The target is a glycosyltransferase from Segatella copri.

Target sequence: MEKKKEEVTELTDYKWFCFNGEPFMMYVSHDNAEHATTDFFDMNYNRLPLRMKDPNSDNPPAKPKEFEEMREYAKVLSRHIPFLRVDFYVISHKVYFGELTFFHNAGFCKVKPDKWNIKLGKLVKL

Starting minibinder sequence: MSDRLVLRLAPRDSLPSPDPEPGPGEIVVRAGNSRAENIEILERVIEITGNREILDLYIDVLRE

The predicted pose of the binder on its target:
């Protein structure tokens, strides 16, 4: 199918923190022209009380229909890897591979409050 | 299908700008890299982890 390339195509970047085949949390960033927001969700799609540099959105995105599909991919891609971030793009309701980020020497992304950095670090089982 | 997942790369025209560069301790495999480049990166991951399964998954999951 020819898809119209352009700004009208919705693309959402979903980043999944996974520990040895177990997705633990997922976050979504939006770039709303003037500013970016980032929201974190647990595996029941409850928003978690943490943030990175960008603020949480006042109107967090609804659970994508592709959530369980991405979760399944994340399980497979992260098995036997102590800590992996898996990024998917959803474009026109289809899931695409984005990135795999491997953390060597416990180099985690910094979140706030710092207790979450500690919590995430304790999930890494070597 | 249910035993193995096939995950397509995002269309190049749809790719967002990638993160600048990996932070300390980060090794990144990106959809925008060539397949040969990603395999080379994953070989480095194998040297670090001792586990080649991720390279096999990359080949199987991102097959066309």
């Amino acid at each position: 199918m020819e898809k119209k390339k352009e700004e009208v195509t919705e693309l959402t970047d979903y980043k999944w923190f996974c520990f040895n085949g177990e997705p633990f949390m997922m976050y979504v960033s939006h770039d709303n022209a003037e500013h970016a927001t980032t929201d974190f969700f647990d595996m029941n799609y409850n928003r978690l009380p943490l943030r990175m540099k960008d603020p949480n959105s006042d109107n967090p995105p609804a659970k994508p229909k592709e959530f369980e599909e991405m979760r399944e991919y994340a399980k497979v891609l992260s098995r036997h890897i102590p800590f992996l971030r898996v990024d998917f793009y959803v474009i026109s309701h289809k899931v695409y591979f984005g990135e795999l980020t491997f953390f060597h020497n416990a180099g985690f992304c910094k979140v706030k409050p710092d207790k979450w950095n500690i919590k995430l670090g304790k999930l890494v089982k070597l | 299908m249910s035993d193995r997942l096939v995950l397509r790369l995002a269309p190049r025209d749809s790719l967002p700008s990638p993160d600048p560069e990996p932070g300390p301790g980060e090794i990144v495999v990106r959809a925008g890299n060539s397949r040969a480049e990603n395999i080379e990166i994953l070989e480095r991951v194998i040297e670090i982890t001792g586990n080649r399964e991720i390279l096999d998954l990359y080949i199987d999951v991102l097959r066309e």

All structures and binding effects described here are computed predictions, not measurements.

The first mutant carries V29M, in the binder's first strand, where Val29 makes a backbone hydrogen bond with the target's Leu100. Computed binding is essentially unchanged, so the starting sequence remains the best design so far. Met29 keeps the bond and lays its side chain against Leu100, while a few contacts shift in the binder's N-terminal loop. The backbone pairing probably matters more than the extra side-chain contact.

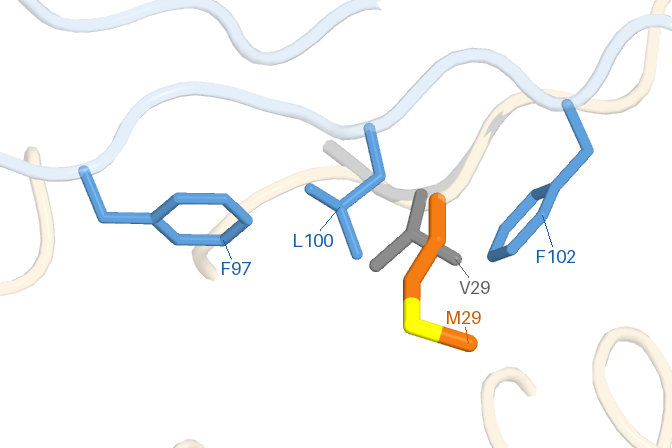
V29M (old side chain gray, new one orange) is shown with the target's Phe97, Leu100 and Phe102 in blue. Only one of the repeated predictions is pictured each time, with dashes for its possible hydrogen bonds; only those that persist from model to model count as bonds in the text.

N51Q alters the loop between the binder's helices, where Asn51 hydrogen-bonds to the backbone of the target's His80. The modelled interface deteriorates, and Asn51 stays. Gln51 loses that bond and only grazes the target's Ile81, and the binder's Leu7 and Leu57 lose contact with Phe88 and Val76, respectively. Glutamine offers the same amide as asparagine, but its extra carbon probably puts the group out of register.

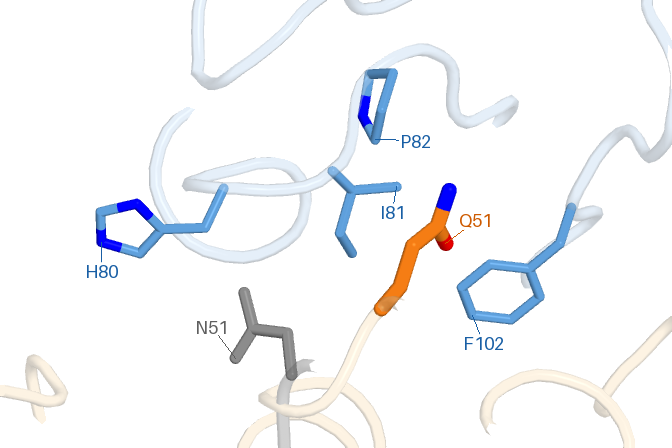
N51Q is shown with the target's His80, Ile81, Pro82 and Phe102.

V29K returns to the strand residue whose backbone pairs with the target's Leu100. Computed binding goes down sharply, and the substitution is discarded. The mutant has no reliably predicted placement on the target, so its contacts cannot be read. Since methionine is tolerated here, length is an unlikely culprit. More plausibly, lysine's charge is costly among the target's nonpolar Phe97, Leu100 and Phe102.

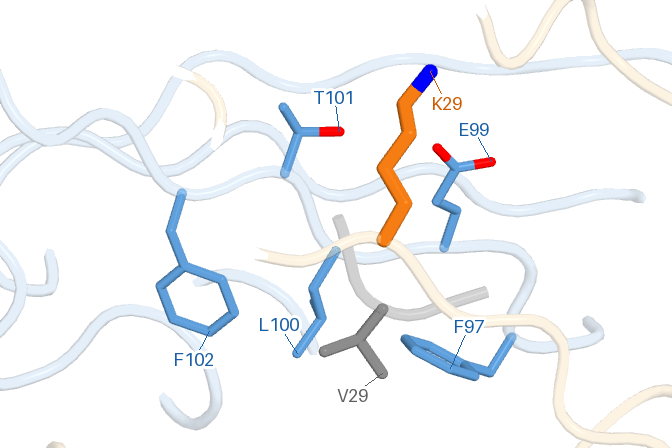
V29K is shown with the target's Phe97 and Glu99 through Phe102.

In the binder's N-terminal loop, L9A shortens a leucine that rests against the target's Phe97. The modelled interaction gets much stronger, and this mutant becomes the best design so far. Ala9 only brushes Tyr96 and Phe97, but the binder's Ala10 gains a backbone hydrogen bond with Phe97, and its Leu62 now reaches Leu77. Removing bulk may let the loop settle against the target's strand. The new bond is unlikely to be the whole explanation, because it also appears with V29M, to no clear benefit.

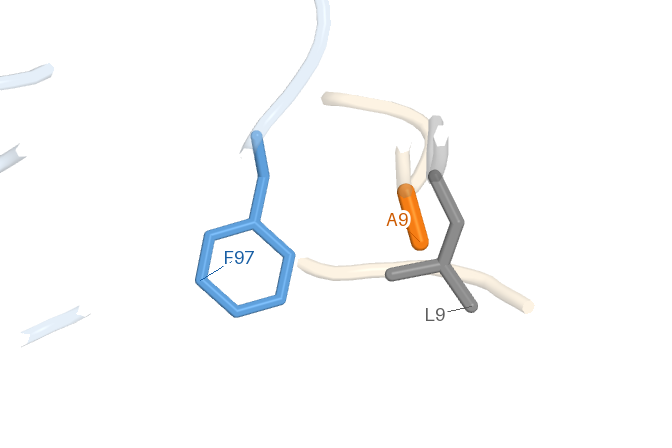
L9A is shown with the target's Phe97.

Next door, A10D replaces an alanine that contacts the target's Tyr89 and Tyr96 and makes the backbone bond with Phe97. This is predicted to impair binding severely, so Ala10 is retained. Asp10 touches only Tyr96. The binder's Pro11 also leaves Tyr96 and its Glu53 loses a salt bridge with Arg79, though its Leu15 picks up Leu11. A carboxylate is expensive to strip of water, and it probably pulls the loop away from this aromatic surface.

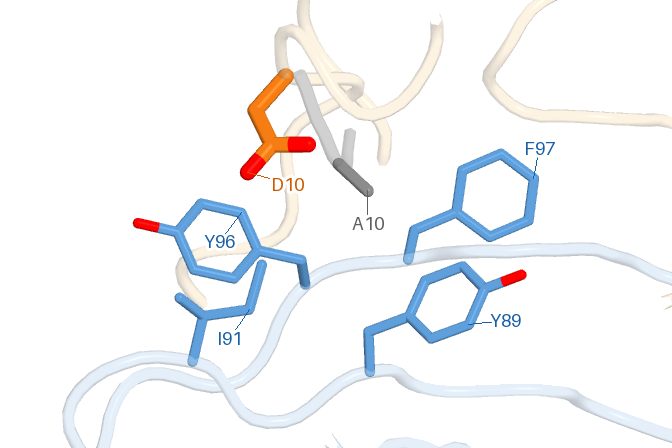
A10D is shown with the target's Tyr89, Ile91, Tyr96 and Phe97.

Farther along the loop, P16V exchanges a proline that lies against the target's Tyr89. Computed binding holds about level, and the proline stays. Val16 makes no consistent contact with the target, and the binder's Ala10 loses touch with Tyr96. The proline's contact therefore seems to contribute little.

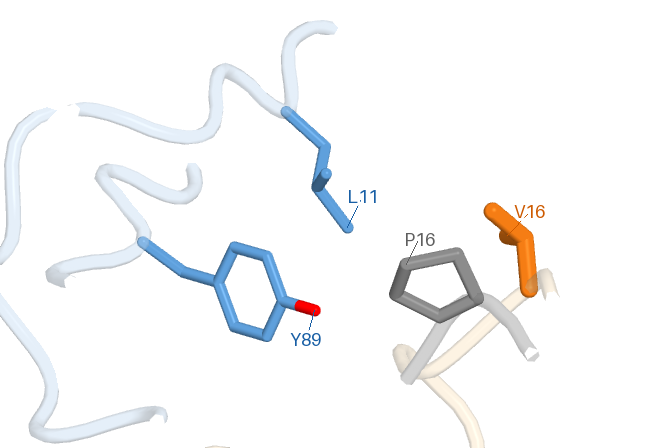
P16V is shown with the target's Leu11 and Tyr89.

Near the binder's C-terminus, L62I changes a loop leucine that touches the target's Leu77 and Phe97. The substitution is predicted to boost binding, and it joins L9A in the best design so far. Ile62 keeps the Phe97 contact but gives up Leu77, so the contacts do not explain the gain. Isoleucine branches closer to the backbone, which might give a better fit beside the aromatic ring.

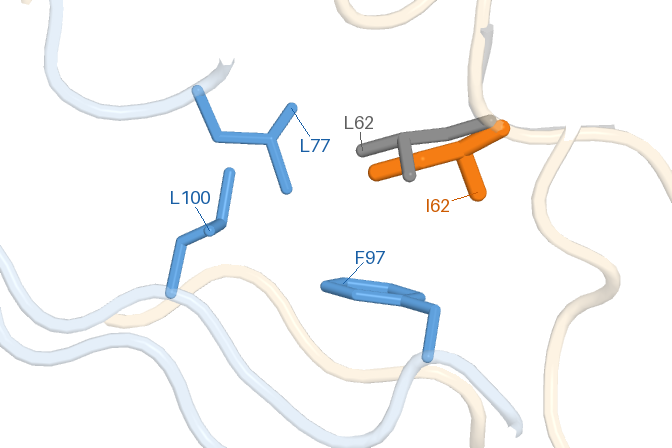
L62I is shown with the target's Leu77, Phe97 and Leu100.

A10L revisits the loop alanine that sits against the target's Tyr89 and Tyr96 and bonds to the Phe97 backbone. The modelled interaction is about as strong as before, and the substitution is not adopted. Leu10 preserves all these contacts and extends to Ile91. There is evidently room for a larger nonpolar group, which suggests that aspartate's problem is its charge rather than its size.

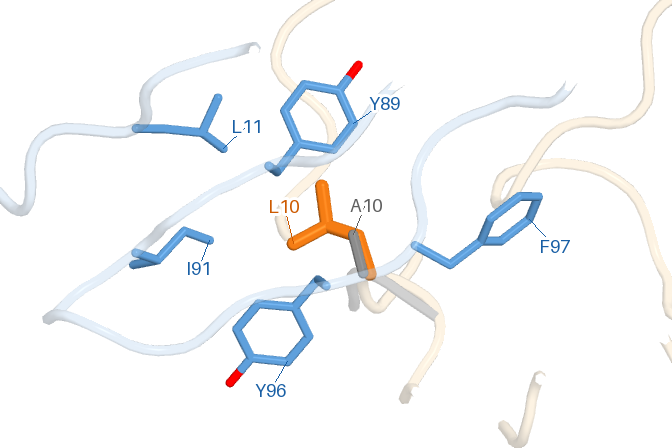
A10L is shown with the target's Leu11, Tyr89, Ile91, Tyr96 and Phe97.

Just before the binder's first strand, G25P replaces a glycine that shares a backbone hydrogen bond with the target's His104. Computed binding goes down, and Gly25 is kept. Pro25 leans on His104 and Asn105, but the bond is gone. Proline has no amide hydrogen to donate and restricts the backbone's shape, and either could cost a bond that the new contacts apparently cannot replace.

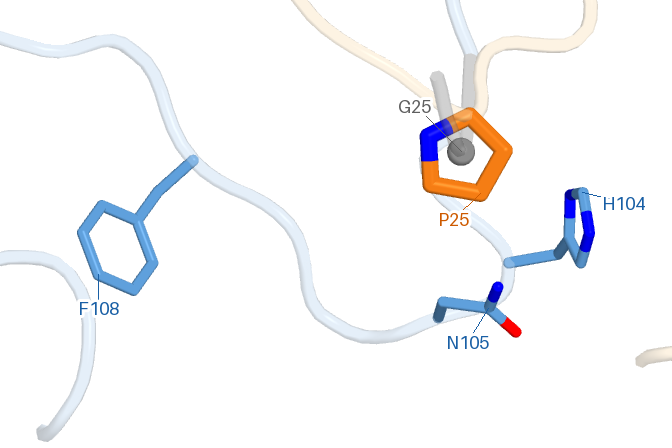
G25P is shown with the target's His104, Asn105 and Phe108.

I48L lies in the binder's first helix, where Ile48 meets the target's His104 through its side chain. The modelled interface neither improves nor deteriorates appreciably, so isoleucine remains. Leu48 makes the same contact, suggesting that the exact branching matters little here.

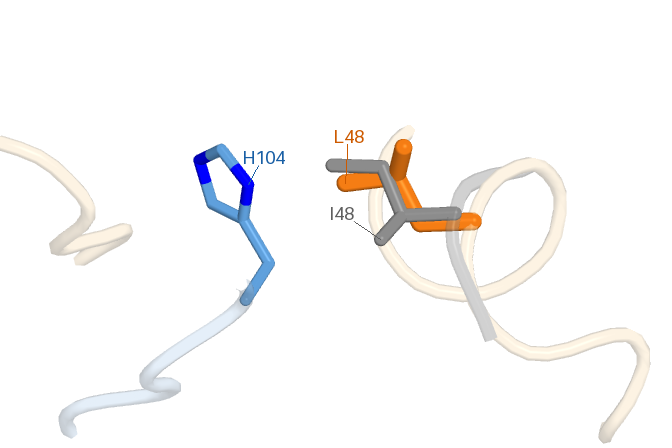
I48L is shown with the target's His104.

I48K puts a charged residue in place of that same isoleucine beside the target's His104. Computed binding again hardly moves, and the best design so far is unchanged. Lys48 has no lasting contact with the target, while elsewhere the binder's Pro16 gains one with Leu11. The side-chain contact with His104 looks dispensable, and lysine can probably point its charge into water here, as it may be unable to do at position 29.

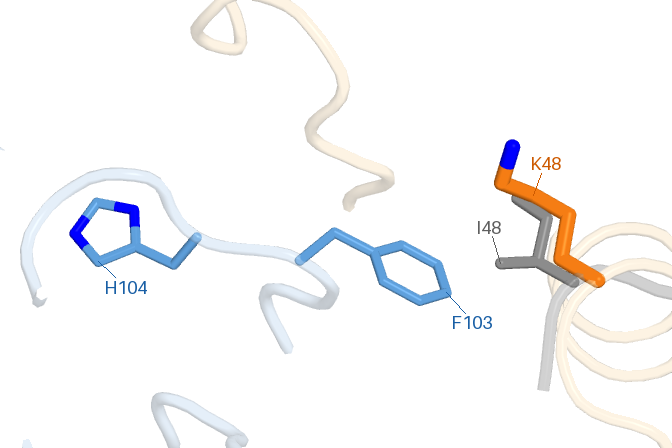
I48K is shown with the target's Phe103 and His104.

P24N changes a binder loop proline that only skims the target's Phe108. It is predicted to leave binding much as it is, and is set aside. Asn24 makes a similarly faint contact with Gly107. This position seems to lie on the rim of the interface, where a rigid ring and a polar amide serve about equally well.

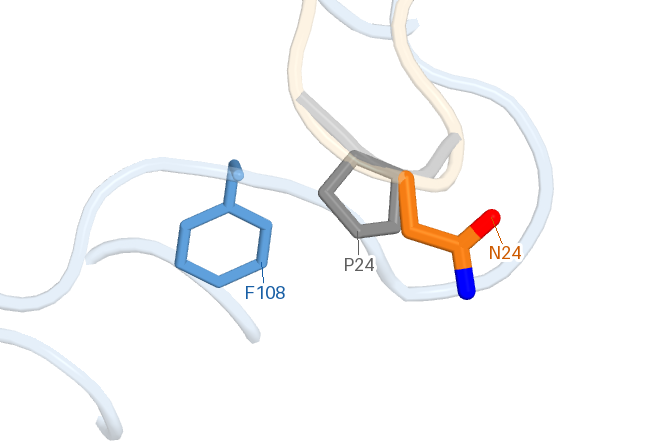
P24N is shown with the target's Phe108.

Back in the N-terminal loop, L15A trims a leucine that contacts the target's Tyr89. The modelled interaction stays about the same, and Leu15 is retained. Ala15 scarcely reaches Tyr89, and the binder's Pro16 loses its own contact with that ring. Together with P16V, this suggests that this stretch of loop supplies little of the predicted affinity.

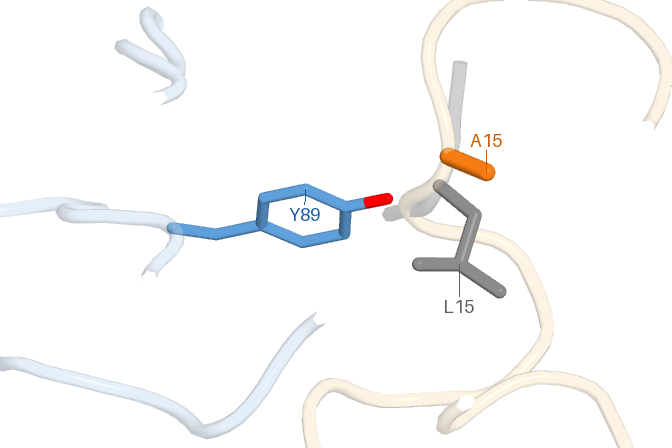
L15A is shown with the target's Tyr89.

L15M swaps the same leucine beside the target's Tyr89 for a more flexible nonpolar residue. There is no clear change in computed binding, so leucine stays. Met15 maintains the Tyr89 contact, and the binder's Pro16 adds one with Leu11. With alanine, leucine and methionine all faring alike, side-chain size appears unimportant here.

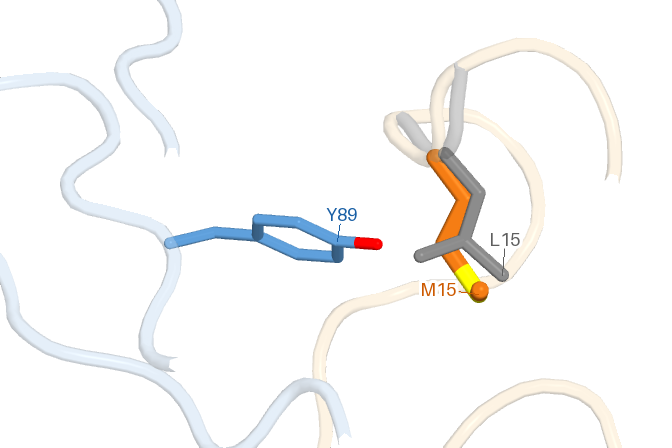
L15M is shown with the target's Tyr89.

A10E places glutamate at the loop position where alanine touches the target's Tyr89 and Tyr96 and pairs with the Phe97 backbone. It is predicted to diminish binding and is dropped. Glu10 contacts Ile91 and Tyr96, and the binder's Leu5 gains a contact with Glu72, but the Tyr89 contact and the backbone bond disappear. Both acidic residues thus lose what alanine and leucine preserve. Glutamate's longer chain may hold the charge farther from the nonpolar surface, which would fit a milder penalty than aspartate's, although the two are tested in slightly different designs.

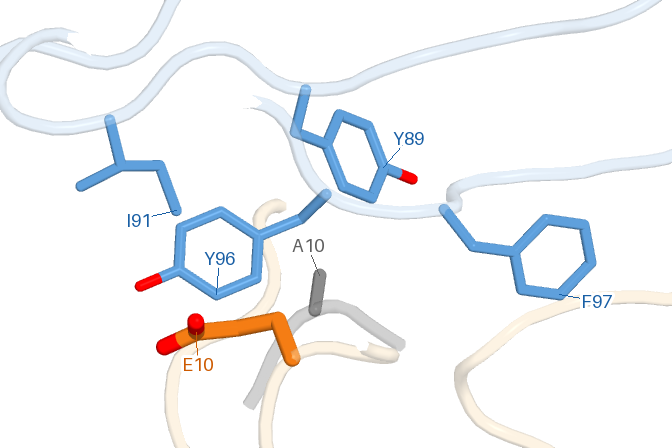
A10E is shown with the target's Tyr89, Ile91, Tyr96 and Phe97.

In the binder's first strand, V28S replaces a valine that rests on the target's Glu99 and Thr101. Computed binding is virtually the same, and Val28 stays. Ser28 hydrogen-bonds to both residues and remains close against Glu99. These bonds probably just offset the lost nonpolar contact and the bonds that the polar groups would otherwise make with water.

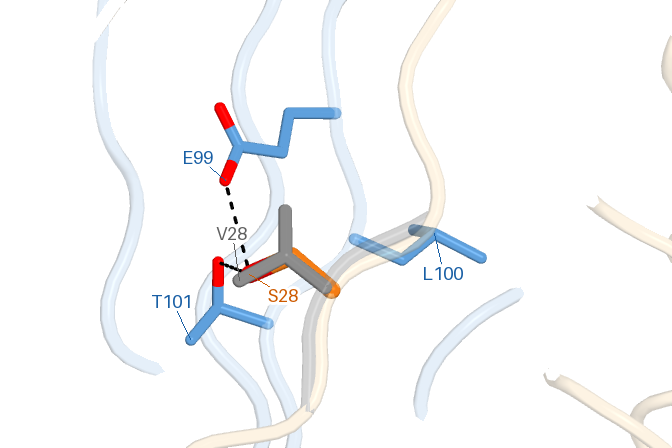
V28S is shown with the target's Glu99, Leu100 and Thr101.

The best design overall combines L9A and L62I. It is predicted to bind much more strongly than the starting design, and its interface is modelled with confidence.

Final sequence: MSDRLVLRAAPRDSLPSPDPEPGPGEIVVRAGNSRAENIEILERVIEITGNREILDLYIDVIRE

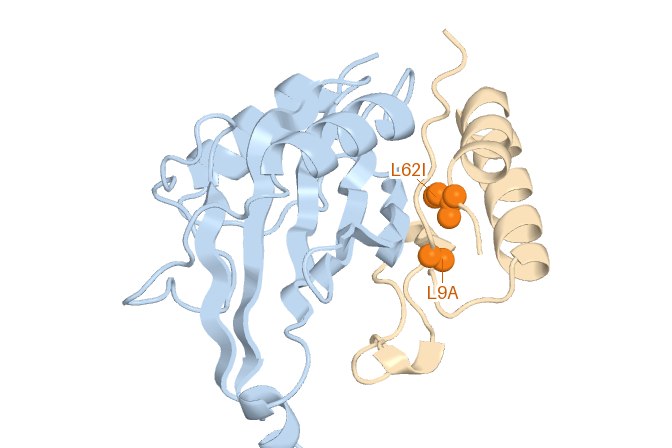
The final complex is shown with the target in pale blue, the binder in pale orange and the substituted side chains, Ala9 and Ile62, as orange spheres.

The predictions favor a binder that pairs its backbone with the target's segment from Phe97 to His104. Binder residues Arg8 and Ala10 bond to Phe97, Ala31 to Gly98, Val29 to Leu100, Ile27 to Phe102 and Gly25 to His104. Nonpolar side chains surround this pairing: the binder's Leu5, Leu7 and Leu57 cover the patch around Tyr73, Val76 and Phe97, while its Leu42, Val45 and Ile54 meet Phe102. Its Arg30 and Glu53 add salt bridges to Glu99 and Arg79. These side chains are not varied, so their individual worth is unknown.

Among the binder positions tested, predicted binding is best served by a small residue at 9, nonpolar residues at 10 and 29, glycine at 25, asparagine at 51 and isoleucine rather than leucine at 62. Positions 15, 16, 24, 28 and 48 tolerate the changes tried. The predictions argue against acidic residues at 10, lysine at 29, proline at 25 and a longer amide at 51, and they give little reward for added contact alone.